A binder for this site on the bAvd-like domain-containing protein has to match several kinds of chemistry at once. The surface is mostly helical, with a hydrophobic patch of methionine and leucine lying among acidic, basic and amide side chains, and covering it means finding partners for polar groups that would otherwise face water. All structures and binding outcomes here are computed, not measured, and rest on a prediction model's assessment of the interface.

Target sequence: MEKLVLYQKVYDFLLYLYPIIAKFPKYEKFTLQTQIKNCVIDLERCVIKANKSTAKKSNLYEADVLIEELKMLIRLAHDLRYINPKQYGVICGKIAEIGSLLGGLIKFAQSGR

Starting antibody Fv: VH: EVQLQESGPSLVKPSQTLSLTCSVTGDSITRRGWSWIRKFPGNKLEYMGYIFVERLTYYHPSLKSRISITRDTSKNQHYLQLSSVTTEDTATYYCANRRLYYWGEGTLVTVSA VL: DIVLTQSPATLSVTPGDSVSLSCRASQSVRPYLHWYQQKSHESPRLLIKYAEFLESGIPSRFSGSGSGTDFTLSINSVETEDFGMYFCQQLLKNLRTFGGGTKLEIK

Predicted starting complex, target first:
């Protein structure tokens, strides 16, 4: 159940993010824009794989690393002024929510569940 | 399966620039970040740095003034340049992904007069 | 910088022995610690991810454990193919660092 919530939050974040990054300059289409898309898609894959019993904790740790990478890419986009301060605040808030849910799942998995 | 192969000269003279290429097959280099690592005589490993996107690089503090890591997405390659080399730069050079899961075979570079 | 201290520097054993290799970090890095094997003239091979997770294709005689700053790689019943260098590596900081290594050699 908590894994389904995390999956949905990442999916909803992707839906929010796509039109924002689509407005990046054309020369970023195959660089920063693609890297951000791939990072979020890879995060969603890790969440899906964590729902399987054989590699749960490892995929949760991979997701945690991807969140840190996503923060780096989003900060760069903001520093380059592709994302305005209001958008940046909202995006960071959504990433923080995903990180909090992930942290709870990691703690639960470490307890042997 | 991701495969990495280093190429470049095996002998470089002091004060010259060491230039190495890492060719990546089995994945697009735009999906992840890419690293260079070297192993000195005596088995000491040193992380040299990474490229995530063109404007998001990280370099070892001791190399910062002499190192450049770049990529060419059309060739699916990334590159190491190390300027002003000395005999202390003699090492086996490895490329890897940023998380160091996939390593190239390594290439020995000797810096000698 | 996060310093990783591996001990012992050399461990001489006979095949069939069980061994433990130590890696101590100068600050907490759990779970962001990996273990690698490197045989002569080969590239490093990932054995253990995130302190405890065996990489695909690595024999089950290898295991990892640890907390905060103290980490252990264990080999249950060493085989002749296991001799070589073992490194720990932290992924917590941009400046990845490696331990100095432990040489596992035949007695």

Numbering runs sequentially along each chain, not by an antibody scheme. Binder residues are marked VH or VL, and unmarked residues belong to the target. Each step modifies the running best, initially the starting design.

Step 1 makes VH Y50I+F52Y+E54S+R55S, and predicted binding is far weaker. In the running best, VH Y50 rests on M72, VH F52 lies against E69, M72 and L73, and VH R55 forms a salt bridge with E28. The model cannot place the variant reliably. Disturbing the packing and the salt bridge together may be responsible, but no single change can be blamed.

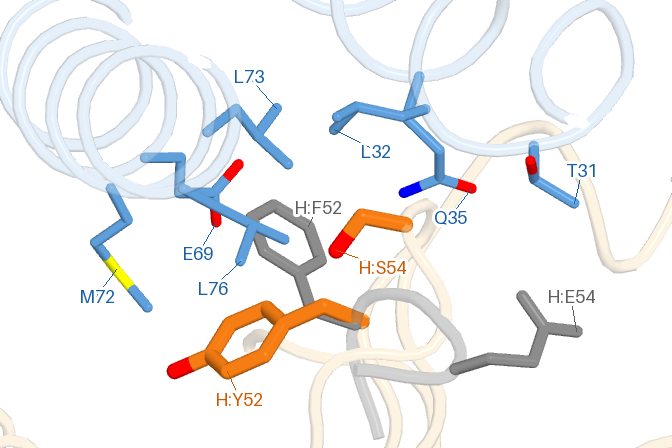
VH F52Y+E54S, laid onto the earlier pose near Q35, E69, M72 and L73, with old side chains gray, new ones orange and target residues blue. Throughout, dashed lines are the polar contacts of just the one model drawn; some don't hold up in repeat predictions, and the text doesn't count them.

Step 2 pairs VH R55E with VL Y50K, leaving the design much less likely to bind, by the model. VH R55E reverses the charge facing E28, while VL Y50K removes a ring that sits against Y61 and E62 and hydrogen-bonds to the latter. A lysine could in principle pair with E62, but no dependable pose emerges to support that.

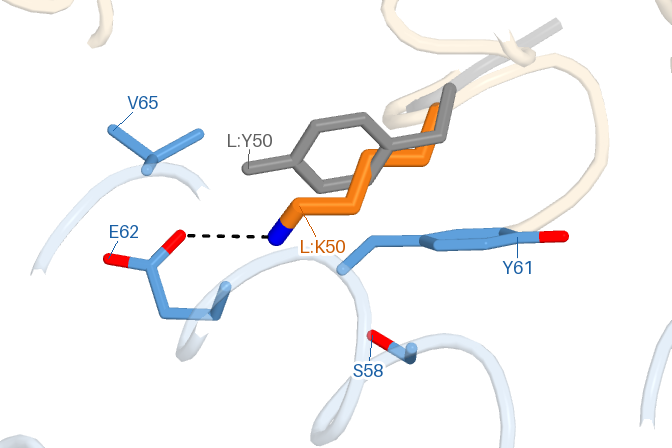
VL Y50K beside target S58, Y61, E62 and V65.

With VH F52Y+E54Y in step 3, predicted binding is weaker. VH Y52 gains a hydrogen bond to E69 but loses the M72 contact and the backbone hydrogen bond to Q35, while VH Y54 settles on T31. Elsewhere, the salt bridge from VH R31 to D42 and the packing of VH Y101 on E62 disappear. The new contacts apparently fail to repay these losses.

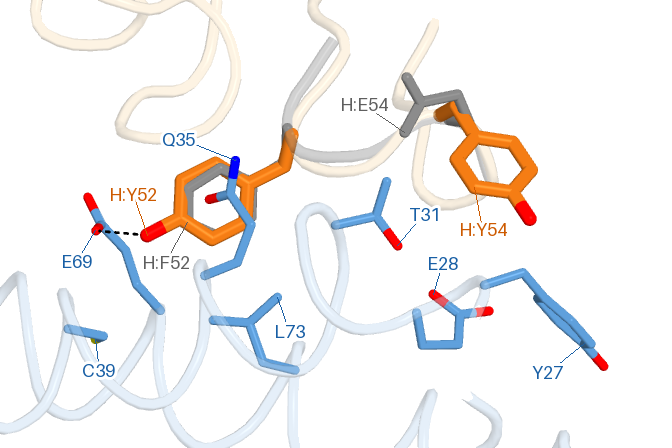
VH F52Y+E54Y among target T31, Q35, E69 and L73.

Step 4, VH F52S + VL Y32S, gives far weaker predicted binding. VH F52 covers the hydrophobic patch, and VL Y32 touches V65 and hydrogen-bonds to D64. Serine is probably too short to do either job, although the variant has no trustworthy pose in which to check.

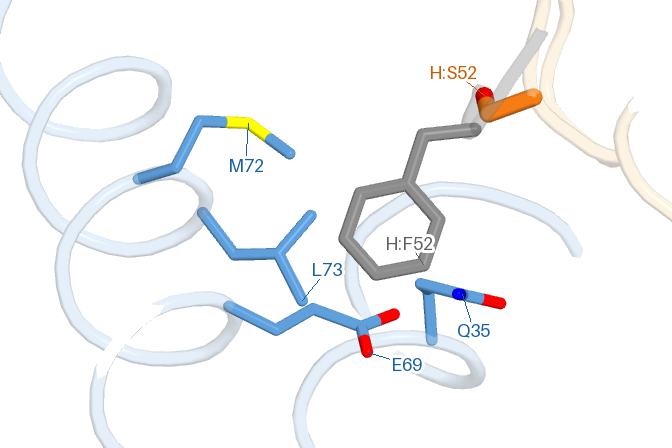
VH F52S with target Q35, E69, M72 and L73.

Step 5 introduces VH T30L+E54R, and the model finds the design less likely to bind. Both original residues only graze the target. VH L30 now contacts F30 and T31 and makes a backbone hydrogen bond to Q35, VH R54 pairs with E28, and VH V53 reaches L76. These gains do not explain the result, a reminder that added contacts need not improve a design.

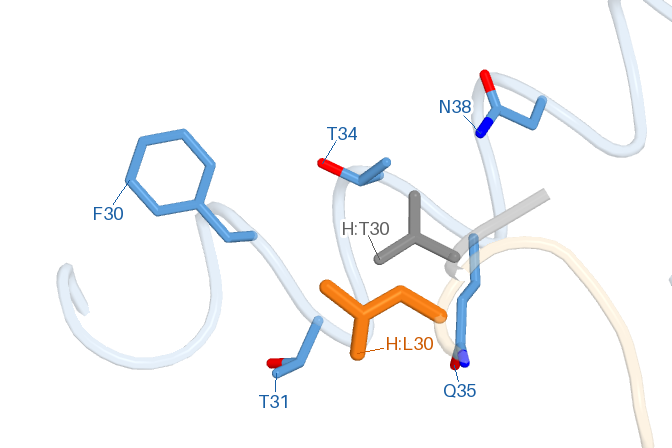
VH T30L near target F30, T31, T34, Q35 and N38.

After VH F52T+E54V in step 6, predicted binding is much weaker. The ring on the hydrophobic patch gives way to a small, polar, beta-branched residue, and a glutamate that merely brushes T31 becomes valine. Lost packing at VH 52 is a plausible cause, but the variant's placement is too uncertain to show it.

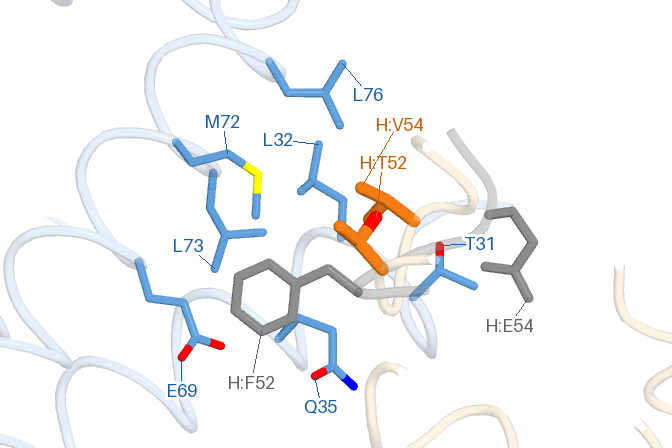
VH F52T+E54V alongside target T31, Q35, E69, M72 and L73.

Step 7 makes VH F52R+R55M, with predicted binding about unchanged. VH R52 keeps the backbone bond to Q35 and the L73 contact, and adds another hydrogen bond to Q35 and a salt bridge with E69. Arginine's long stem and charged tip seem to suit this border between nonpolar and acidic surface. VH M55 trades the E28 salt bridge for packing on L76, VH T30 engages F30, and VH R31 loses D42. Gains and losses appear to cancel, and the starting design remains the running best.

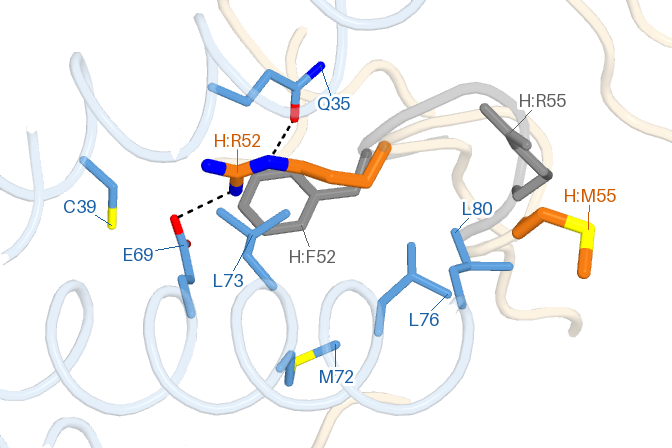
VH F52R+R55M with target Q35, E69, L73 and L76.

Step 8 makes VH Y50W+F52L, and predicted binding is stronger. VH W50 still rests on M72, and VH L52 preserves the backbone bond to Q35 and the packing against E69, M72 and L73. VH V53 gains contact with L73, while VL Y32 loses V65. A larger ring beside a smaller hydrophobic residue may fit the patch more closely, though their contributions cannot be separated. Both changes are carried forward.

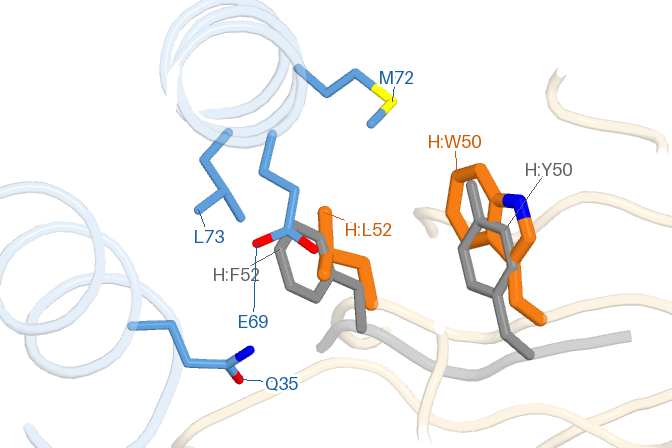
VH Y50W+F52L against target Q35, E69, M72 and L73.

In step 9, VH L52E + VL N94G makes binding far less likely, by the model. VH E52 retains the backbone bond to Q35 but gives up leucine's packing and puts a negative charge near E69. VH V53 also loses L73, and VH R71 its hydrogen bond to Q35. Repulsion and lost packing are the likelier explanation, since VL N94 only skims E68, but the glycine could also loosen its loop.

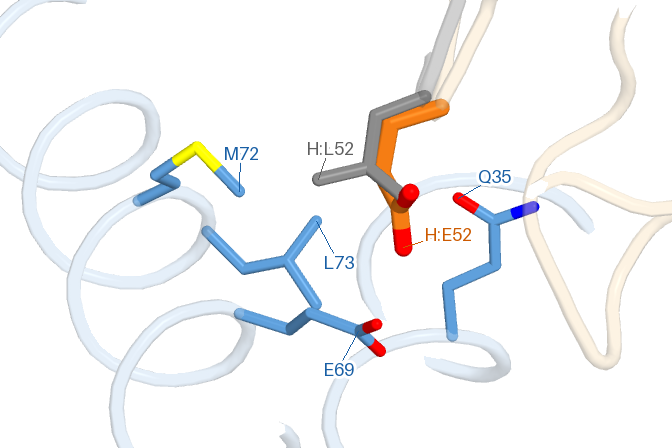
VH L52E next to target Q35, E69, M72 and L73.

Step 10 brings VL Y32L+F53Y, and predicted binding weakens. VL L32 cannot supply tyrosine's hydrogen bond to D64 and makes no lasting contact. VL Y53 stays on K57 and S58 but leaves Y61, and a salt bridge between VL K49 and E62 is lost. The light chain's hold on this helix seems to slacken at several points.

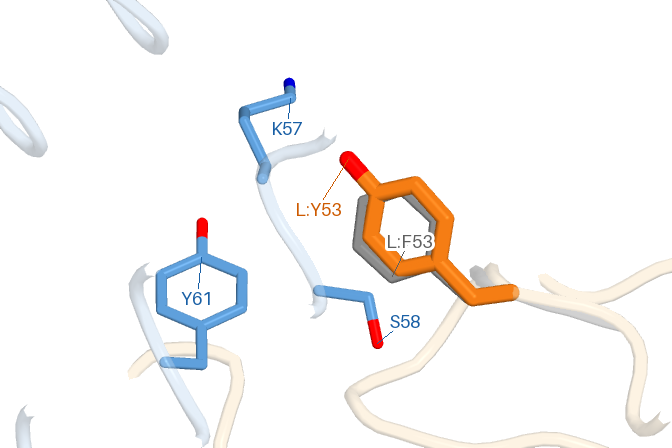
VL F53Y by target K57, S58 and Y61.

With VL P31A+L91G in step 11, the design is more likely to bind, by the model. VL A31 lies against Y61 as the proline did, and VL G91 sheds only a glancing contact with V65. The contacts offer no explanation, though the loops may be freer to settle. Both changes join the running best.

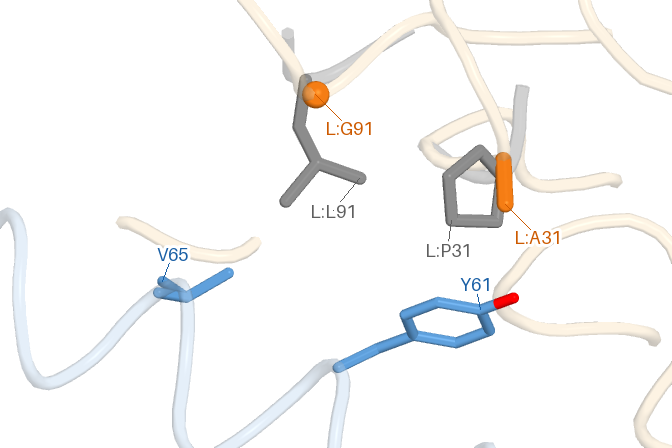
VL P31A+L91G near target Y61 and V65.

Step 12 combines VH E54L + VL E52V, for weaker predicted binding. Neither new side chain holds a contact with the target. VH E54 had only brushed T31, but VL E52 had formed a salt bridge with K57, which valine cannot replace. That loss may account for the outcome, together with VH T30 slipping off Q35.

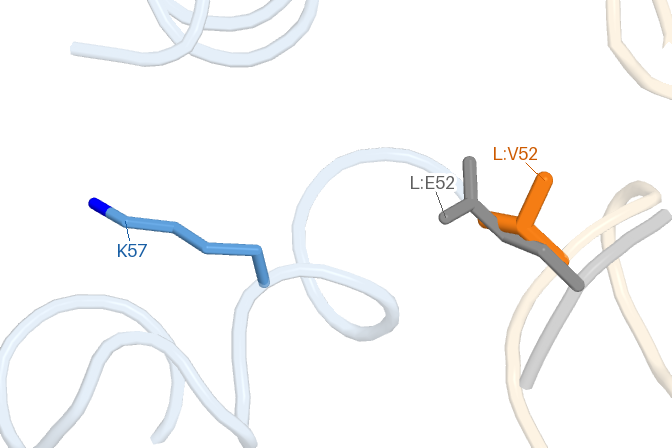
VL E52V and target K57.

Step 13, VL Y32I+Y50R, is far less likely to bind, according to the model. In the running best both tyrosines lean on Y61, with VL Y32 hydrogen-bonding to D64 and VL Y50 to E62. The variant has no well-defined pose. As in step 2, a positive charge near these acids seems a poor substitute for a hydrogen-bonding ring, though neither step tests it alone.

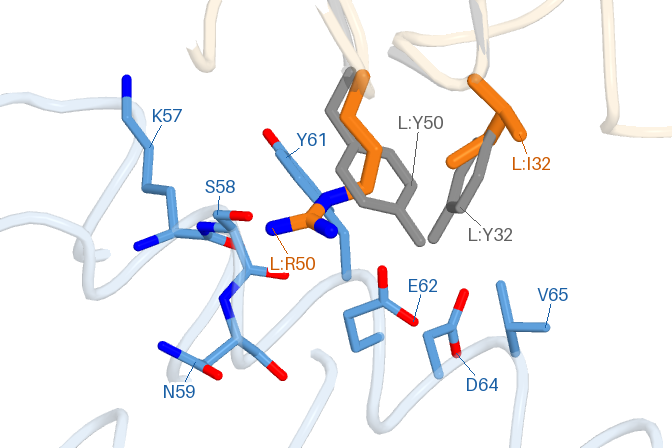
VL Y32I+Y50R, laid onto the earlier pose near target S58, Y61, E62 and D64.

Step 14 makes VH T30F+L52I+L56N + VL R30F, and predicted binding is much weaker. The replaced residues all take part in the interface: VH T30 touches Q35, VH L52 touches L73, VH L56 covers M72 and L73, and VL R30 pairs with D64. A polar amide on the hydrophobic patch and a missing salt bridge could each hurt, but without a reliable pose the cause stays open.

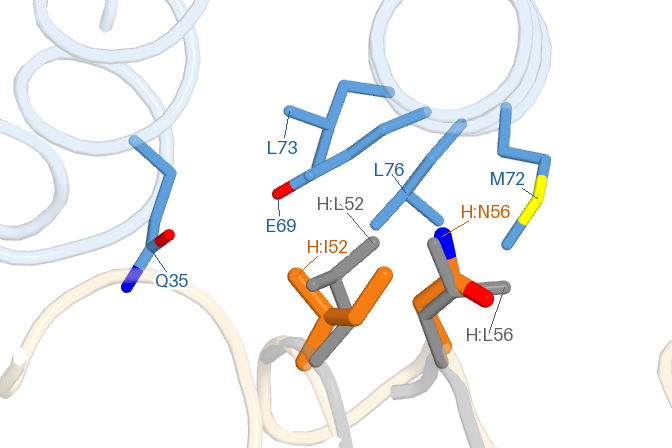
VH L52I+L56N with target Q35, E69, M72, L73 and L76.

Step 15 makes VH R32N + VL Y50H+E52D+K93R, and predicted binding is stronger. VH N32 forms a backbone hydrogen bond to Q35, which the arginine scarcely reached, and VH T30 gains backbone bonds to Q35 and N38 while shifting its packing from Q35 to T34. VL H50 stays against Y61 and E62 but hydrogen-bonds to S58 instead of E62. VL D52 preserves the K57 salt bridge, VL R93 has no stable contact, and VL F53 loses K57 and Y61. The reworked hydrogen bonds may underlie the gain, and the changes are kept as a group.

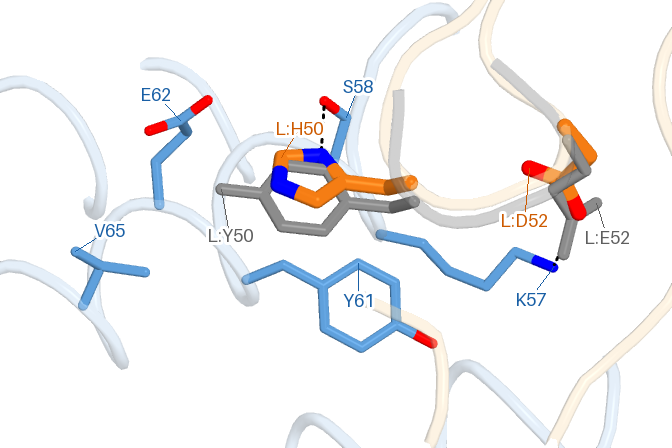
VL Y50H+E52D among target K57, S58, Y61 and E62.

The overall best design carries VH R32N+Y50W+F52L and VL P31A+Y50H+E52D+L91G+K93R. Its predicted binding is far stronger than that of the start, and the model is confident in its interface.

Final sequence: VH: EVQLQESGPSLVKPSQTLSLTCSVTGDSITRNGWSWIRKFPGNKLEYMGWILVERLTYYHPSLKSRISITRDTSKNQHYLQLSSVTTEDTATYYCANRRLYYWGEGTLVTVSA VL: DIVLTQSPATLSVTPGDSVSLSCRASQSVRAYLHWYQQKSHESPRLLIKHADFLESGIPSRFSGSGSGTDFTLSINSVETEDFGMYFCQQGLRNLRTFGGGTKLEIK

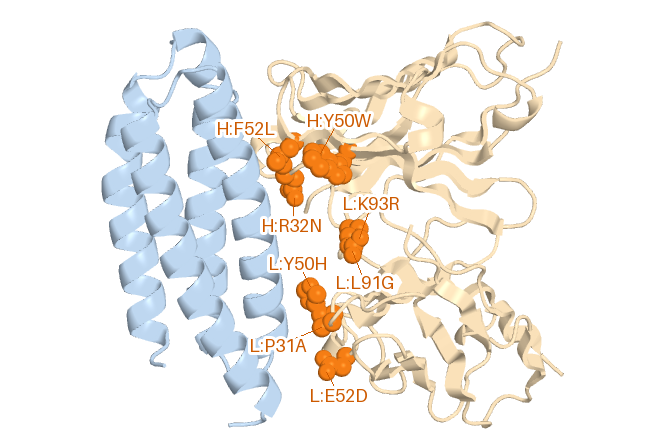
The whole final complex, with the target pale blue, the binder pale orange and side chains that differ from the start as orange spheres.

Every step changes several residues, so preferences at single positions are inferences. On the M72 and L73 patch, the predictions favor hydrophobic cover from VH W50, L52, V53 and L56. Arginine appears tolerable at VH 52, whereas variants with serine, threonine, isoleucine, tyrosine or glutamate there all fare worse. Nearby, the favored design hydrogen-bonds to Q35 through the backbones of VH 30, 32 and 52 and through VH R71. It meets the target's acids with arginines: VH R31 at D42, VH R98 at E69, VH R99 at E62 and VL R30 at D64.

Around Y61, the predictions favor tyrosine at VL 32, a hydrogen-bonding ring such as histidine or tyrosine at VL 50, and an acid at VL 52 facing K57, with small residues accepted at VL 31 and 91. They give no support for replacing VH E54, despite its modest contact. Above all, they argue against putting an acid beside E69, stripping nonpolar cover from the patch, or exchanging the rings at VL 32 and 50 for small, aliphatic or long basic side chains.